The starting design is a 63-residue minibinder, built mainly from two helices joined by an acidic loop, and its target is a DUF4276 family protein from Actinomycetes. At the outset, the prediction cannot settle on where the binder sits. All structures and binding outcomes here come from computer modelling, and none has been measured.

The target sequence: MTRIVASVVEGHGEVKALPELLRRITNEAGIFDSQVAEPFRLGRDHMRSTKVRDAVRMQWANINQRGGIGVVVVLYDSDDDDPQQCVKATREALEGQEAVVAVAVREYEAWFLAGIESLRDHRAVKDDAAYPKDPEAKRGAKEALQEQMIENYAETRHQVAFSSRLDLDATARRSPSFARFREQFLASLTAA

The starting binder: MSEEERREEYRRRLAEFMEVFLPLAESFADDDDYDGDGDDPPDRESLARFGRNVFRNNARYLR

This is the structural model for those sequences.
Amino acid sequence: MTRIVASVVEGHGEVKALPELLRRITNEAGIFDSQVAEPFRLGRDHMRSTKVRDAVRMQWANINQRGGIGVVVVLYDSDDDDPQQCVKATREALEGQEAVVAVAVREYEAWFLAGIESLRDHRAVKDDAAYPKDPEAKRGAKEALQEQMIENYAETRHQVAFSSRLDLDATARRSPSFARFREQFLASLTAA
Amino acid sequence: MSEEERREEYRRRLAEFMEVFLPLAESFADDDDYDGDGDDPPDRESLARFGRNVFRNNARYLR
Repeated sequence: MTRIVASVVEGHGEVKALPELLRRITNEAGIFDSQVAEPFRLGRDHMRSTKVRDAVRMQWANINQRGGIGVVVVLYDSDDDDPQQCVKATREALEGQEAVVAVAVREYEAWFLAGIESLRDHRAVKDDAAYPKDPEAKRGAKEALQEQMIENYAETRHQVAFSSRLDLDATARRSPSFARFREQFLASLTAA
Repeated sequence: MSEEERREEYRRRLAEFMEVFLPLAESFADDDDYDGDGDDPPDRESLARFGRNVFRNNARYLR
């Protein structure tokens, strides 16, 4: 029986990147009976409104028509907002719909900064790429990531490529939001 | 499961999906409160692609 991993994401880059990241997480955890469905994109302002509830309901309907076992992940960036308040507001907007609410603290690219040394094999990343600062301290992760690259960062091209290469354990050690996301996702997937 | 049971299961599951999908698609298509300060709402092509993918994935009950 196949477990369906469905998602609701904010950005065009995450539509491609999150499925790769979720496949990596499941494979490295030894879970091989899952399939990742195409994400549904939802604007950031709707992530804390009844539209997120409806998007999650739609993804549960998708899971149910495919066998009824799975998990829904809602993922978006906190940017300047308080990440804990983001999670709380989305949970309230979900009105009891079940989902893993994953808020990347500041920006999704902060996860790449947390694991930047593992991205050095990518041709677009400098051989000595490093980020010794706290990757979740402030905005500017895309700009800081660009400083570690030898070509311009393009969300739709690089976000998926880096998500497919990222050292997940190294990232979790430096990014509490990534560690929490991975833990909650795996707990929900295995409970399904 | 007999072929008749599989076709009935397909119809049931698709109907349940459509009951959720159609109001959501209409809500996003008619979102007059979009002010341009946030992310773009899903467009009709994205919603149509999602619906077609659900249908394609469910087609195994028709074989």

The first variant, L24F+S46D, ranks better than the start and becomes the current lead. The binder now has a definite position. Its new F24, in the first helix, lies against the target's F40, D54, A55 and M58, where a strand meets a helix. D46, in the binder's second helix, makes no consistent contact. A broad aromatic ring suits this largely nonpolar patch, so F24 is the likelier cause, though the two mutations were not tested separately.

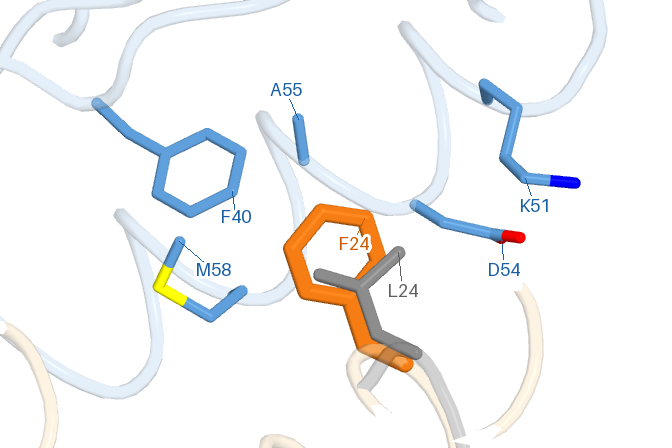
L24F beside target F40, K51, D54, A55 and M58, with the old side chain in gray, the new one in orange and the target's residues in blue. Throughout, dashed lines are the polar contacts of just the one model drawn; the text goes by what most predictions agree on, which may be fewer bonds.

F28W is a poorer predicted binder than the current lead. One turn along from the binder's F24, F28 rests on target L42 and K51. Tryptophan keeps these and reaches F40 and H46 as well, but farther up the helix the binder's F17 loses touch with target Q65, while its R13 gains a hydrogen bond to that residue's backbone. The larger ring may nudge the whole helix, so touching more of the target need not mean fitting it better.

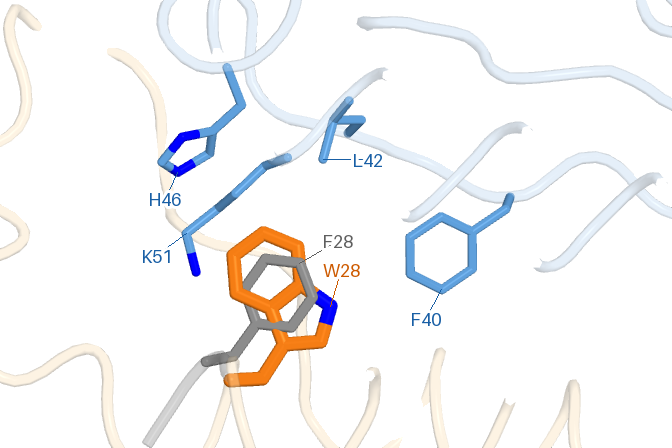
F28W with target F40, L42, H46 and K51.

V20A+D39S comes out behind in the prediction, and the binder's placement becomes uncertain. In the current lead, V20 fits against R57, M58 and A61 on the target helix, whereas D39, early in the binder's second helix, only grazes target G43, R44 and D45. Shrinking valine to alanine probably leaves a gap in the nonpolar contact, although the serine may contribute too.

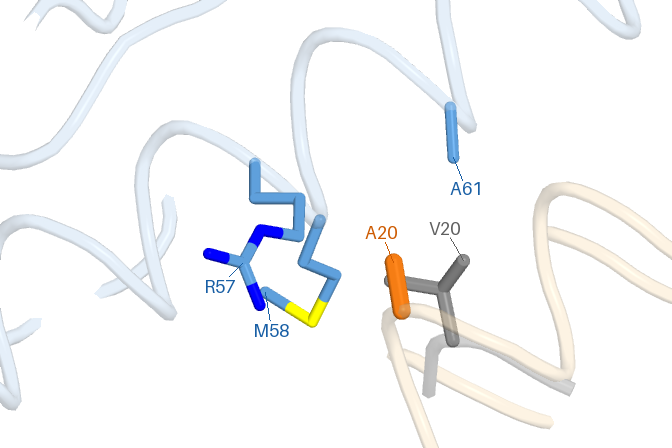
V20A with target R57, M58 and A61.

R13E+F24Y ranks far worse, with no reliable pose to inspect. The first mutation reverses the charge of a binder side chain that leans on target Q65. The second adds a hydroxyl to the ring lying on target F40 and M58. Either could disturb the first helix, and this variant alone cannot tell them apart.

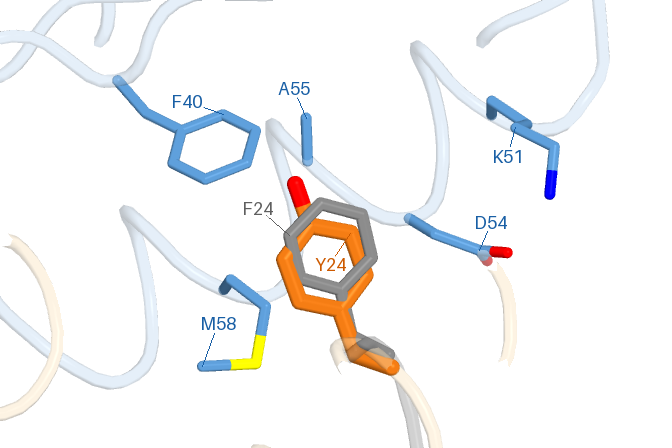
F24Y among target F40, K51, D54, A55 and M58.

With F17R+L47I, predicted binding falls far behind, and again the model cannot place the binder. Its F17 had covered target M58, A61, N62 and Q65, while L47, in the second helix, met target F40. Arginine puts a flexible, charged chain where a flat ring lay, and isoleucine branches closer to the backbone than leucine. Losing the ring looks like the greater disruption, but both changes touch the interface.

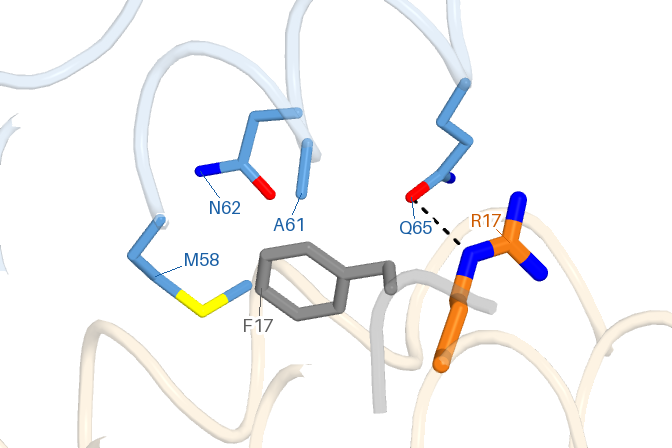
F17R with target M58, A61, N62 and Q65.

L14F+D39E is a better predicted binder and takes over as the current lead. The binder's L14 only brushed target Q65, and F14 has no steady partner. The visible change is at 39, where the longer glutamate reaches target G11 and H12 and hydrogen-bonds to both the backbone and side chain of H12. That reach plausibly explains the gain. It comes despite the like charge of nearby target E155, and despite the loss of salt bridges from binder D40 to target R41 and from binder R49 to target E38.

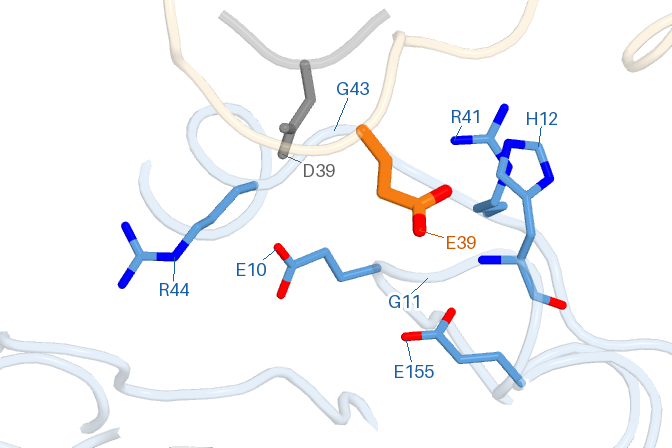
D39E with target residues including G11, H12, R41 and E155.

F24Y+D33L ranks worse than this new lead. The binder's Y24 keeps the phenylalanine's neighbours and adds a hydrogen bond to the backbone of target K51. Position 33, in the binder's loop, has no lasting contact as either residue. Elsewhere, binder F28 slips off target F40 and H46. The cost could lie in that shift or in putting a greasy leucine in an acidic loop, but tyrosine can evidently fit at 24.

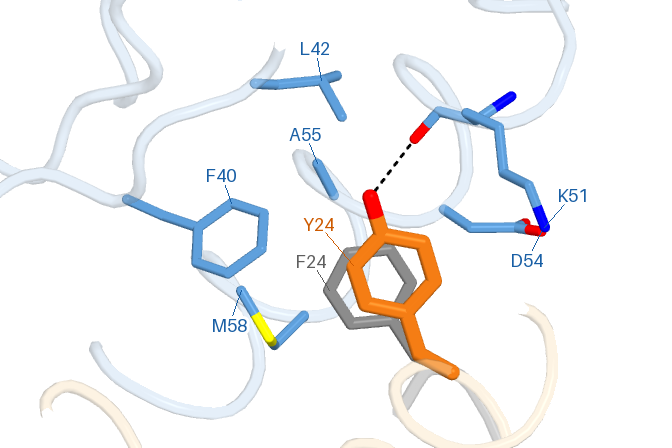
F24Y with target F40, L42, K51, D54, A55 and M58.

On its own, F17M makes a far poorer predicted binder. Methionine still touches target M58, A61 and Q65 but no longer N62, and a restored salt bridge from binder R49 to target E38 does not make up the difference. Because this is a single mutation, it shows that being hydrophobic is not enough at 17. The breadth and rigidity of the ring probably matter, which also fits the earlier result with arginine.

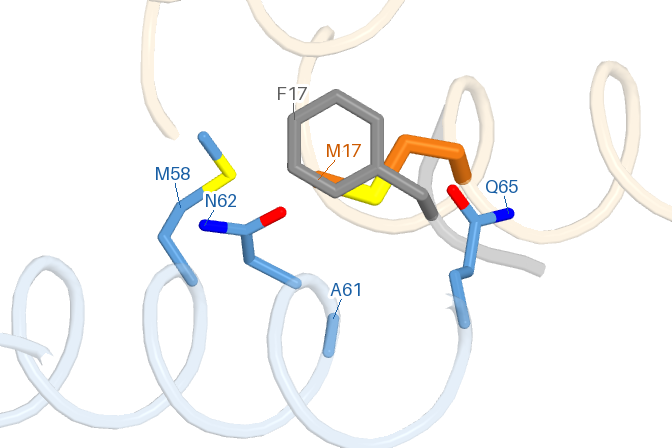
F17M against target M58, A61, N62 and Q65.

G36N+F50K comes out far behind in the prediction and leaves the pose unresolved. In the current lead, the binder's loop residue G36 makes a backbone hydrogen bond to target D45, and F50, in the second helix, sits against target E38, F40 and M58. Lysine might seem a partner for E38, but it removes an aromatic face from the nonpolar patch. Replacing glycine may also restrict the loop's shape.

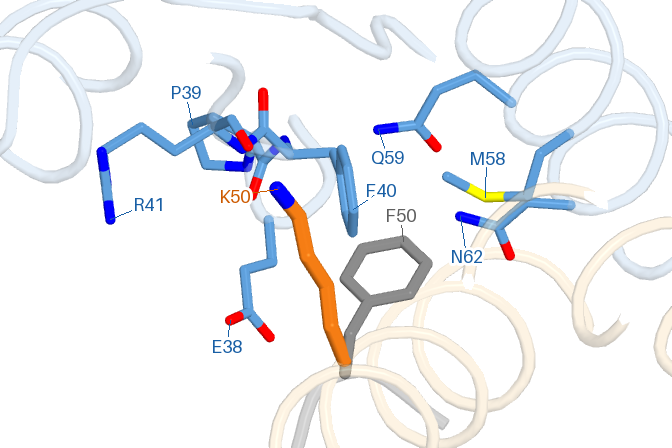
F50K laid onto the earlier design's pose, with target residues including E38, F40, M58 and N62.

E39Y+V54N also ranks far worse. Tyrosine at binder position 39 abandons the hydrogen bonds to target H12 and lies instead against L42, G43 and H46. In the second helix, N54 keeps valine's contact with target N62 and adds a hydrogen bond to it. Meanwhile, a salt bridge from binder D46 to target R41 disappears. Weaker polar anchoring around H12 and R41 is one explanation, and asparagine's poor fit to helices is another.

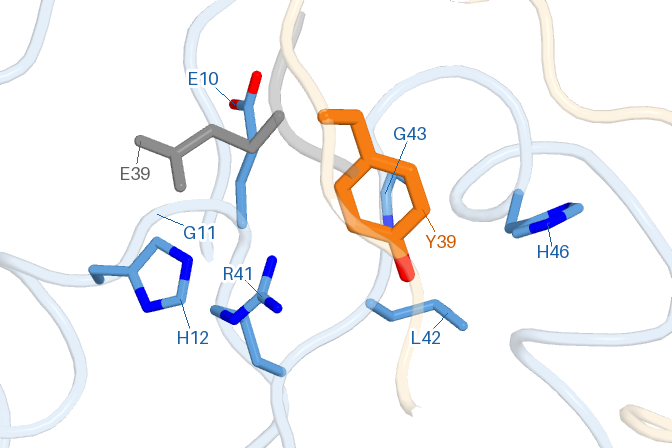
E39Y with target residues including H12, L42, G43 and H46.

Y61R comes out ahead in the prediction and is carried forward as the current lead. Near the binder's C-terminus, tyrosine made only glancing contact with target Q65. Arginine lies along target R66 and hydrogen-bonds to its backbone. Pairing two arginines looks unpromising by charge, but a long hydrogen-bond donor is well suited to reaching backbone carbonyls at the end of a helix. Binder R13 also gains a bond to the backbone of target N64, and Y34 to that of target D45.

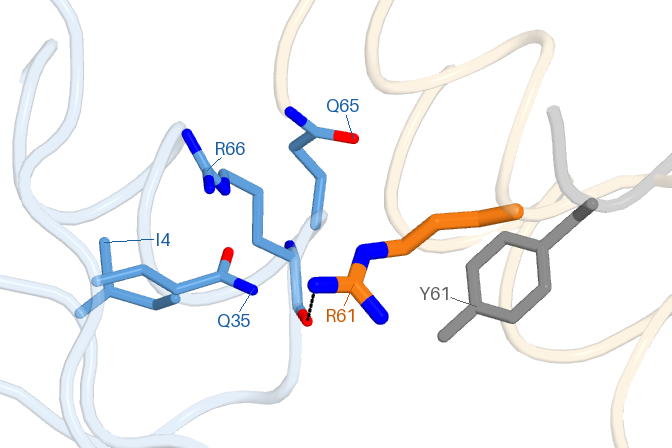
Y61R with target I4, Q35, Q65 and R66.

F21Y+P42E ranks better still, and both mutations join the current lead. Binder position 21 touches target M58 with either ring. In the second helix, P42 had rested on target F40, L42 and H46, whereas E42 forms a salt bridge with R41 and a hydrogen bond with H12. Binder D43 now pairs with R41 too, and E16 bonds to target N64, although F28 loses much of its contact. The glutamate seems the likelier source of the gain, since it complements a positive site and replaces a proline that may have constrained the helix.

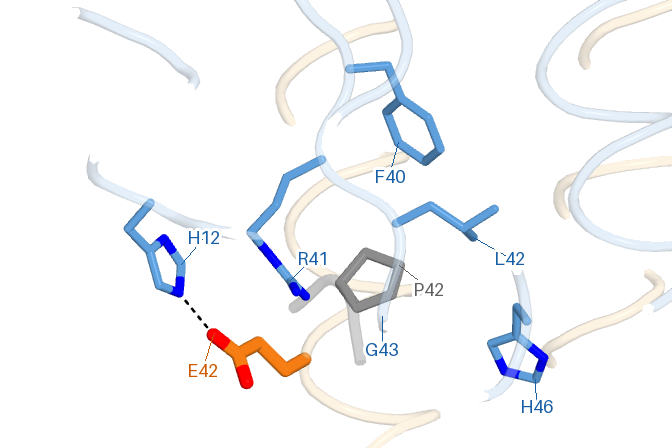
P42E with target residues including H12, R41 and H46.

D43G+R44A ranks about the same, so the current lead stays. Binder R44 had no regular partner, but D43 gives up its salt bridge to target R41 and its hydrogen bonds to H46 and the G43 backbone. Why does that cost so little? The binder's E42 and D46 may be enough for R41, and its loop makes new contacts, D33 with target K51 and D35 with target S49, that could compensate.

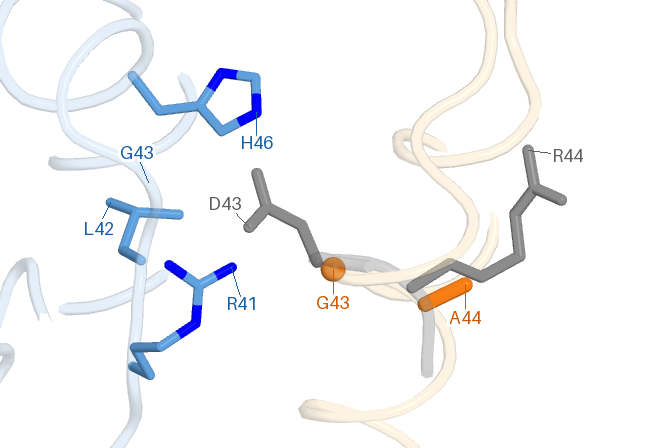
D43G+R44A near target R41, L42, G43 and H46.

The prediction puts F14M+D46W behind the current lead. Binder position 14 goes from skimming target Q65 to having no stable contact. Tryptophan at 46 spreads over target H12, V15 and R41 but cannot make the aspartate's salt bridge with R41, and binder E16 loses its bond to target N64. The result suggests that charge serves better than bulk here, though the methionine may share the cost.

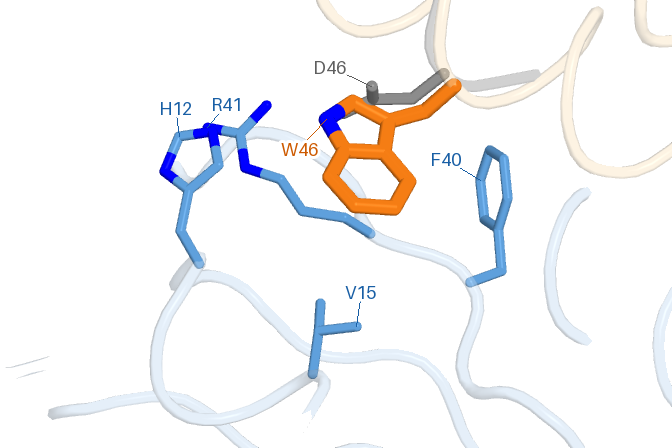
D46W with target H12, V15, F40 and R41.

D40A+N57D leaves the ranking essentially unchanged and is not kept. Both positions are in the binder's second helix. Alanine removes a hydrogen bond from D40 to target H46, and position 57 stays out of contact. Binder R61 also loses a bond to the backbone of target Q65. These hydrogen bonds seem dispensable, perhaps because water can replace them at the edge of an interface.

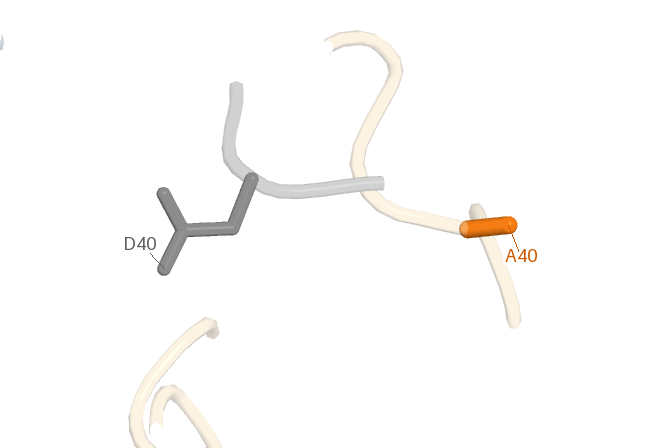
D40A, with the old binder laid onto the new pose and no target residue close enough to be drawn.

R13K+F24Y comes out level in the prediction, and the current lead is retained. Lysine at binder position 13 stays against target Q65 and touches N64, without arginine's hydrogen bond to the N64 backbone. Binder Y24 again bonds to the backbone of target K51. Tyrosine is therefore tolerable here, though none of the variants carrying it shows a benefit. In hindsight, this points toward the charge reversal in R13E+F24Y as the cause of that large drop, although the lead has changed since.

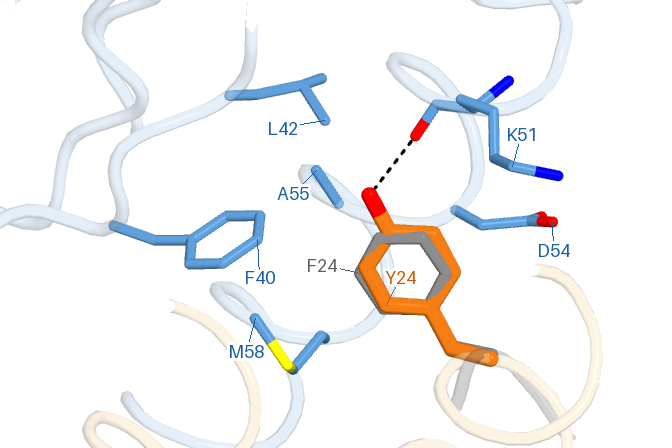
F24Y surrounded by target F40, L42, K51, D54, A55 and M58.

F17Y+F50Y is a poorer predicted binder. The binder's Y17 keeps the same target neighbours as phenylalanine. Y50 stays on target F40 and M58, extends to E38 and P39, and hydrogen-bonds to Q59, N62 and the E38 backbone. The contacts do not explain the decline. One possibility is that burying the hydroxyls costs more in lost bonds to water than the new bonds repay.

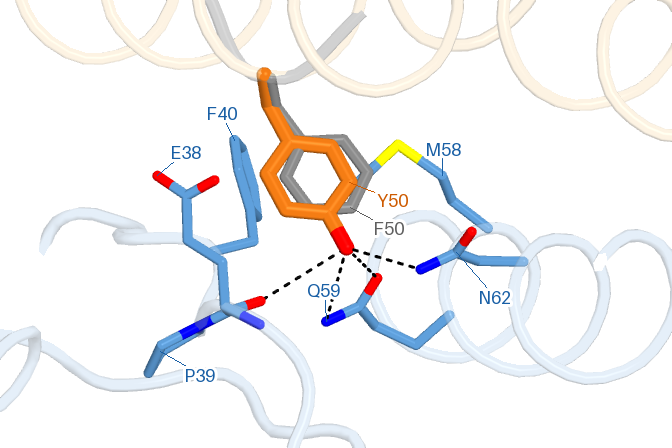
F50Y with target E38, P39, F40, M58, Q59 and N62.

Y21W+L47E ranks far worse, and the binder no longer docks in any dependable way. Its Y21 had touched target M58, and its L47 both F40 and M58. Glutamate brings a charge onto that nonpolar surface with no obvious partner, while tryptophan may crowd it. Both are plausible causes.

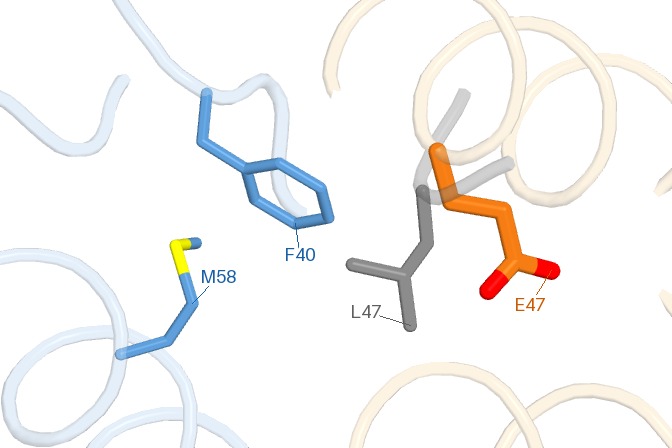
L47E beside target F40 and M58.

The best design overall is the lead established by F21Y+P42E, carrying L14F+F21Y+L24F+D39E+P42E+S46D+Y61R relative to the start. It ranks far better than the starting design, and its interface is predicted with confidence.

Its sequence: MSEEERREEYRRRFAEFMEVYLPFAESFADDDDYDGDGEDPEDREDLARFGRNVFRNNARRLR

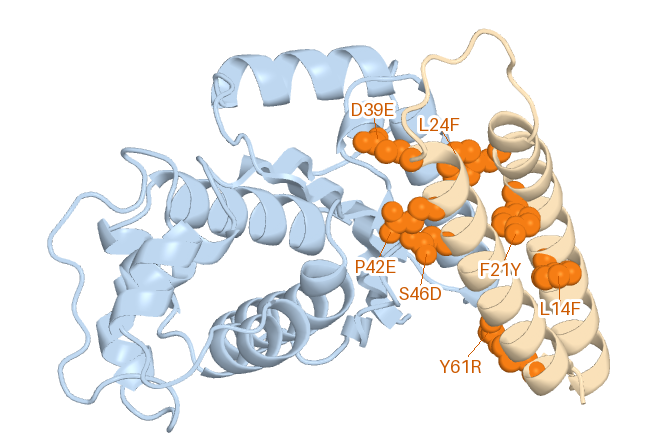
The whole final complex, with the target in pale blue, the binder in pale orange and the side chains that differ from the start as orange spheres.

Against this target, the predictions favor a binder that covers the nonpolar patch around target F40 and M58 from both helices. Binder F17, V20, Y21 and F24 supply one side, and L47 and F50 the other. Phenylalanine at 17 has the most direct support, as even methionine fares far worse. Position 24 suits an aromatic ring, with phenylalanine sufficient, and 28 does better with phenylalanine than tryptophan. Paired mutations suggest keeping valine at 20, leucine at 47 and phenylalanine at 50.

Around that patch, the predictions favor acidic side chains at binder positions 42 and 46, facing target R41 and H12. At the other end, they favor arginine at 61, reaching target Q65 and R66, and arginine or lysine at 13. Binder D40 and D43 appear replaceable. E39 arrived with a gain, but in the final pose it has left target H12 and sits near the like-charged D45, so its role is uncertain. The changes to avoid are putting charges into the nonpolar centre, shrinking the side chains that fill it, and adding bulk or hydroxyls merely to make more contacts.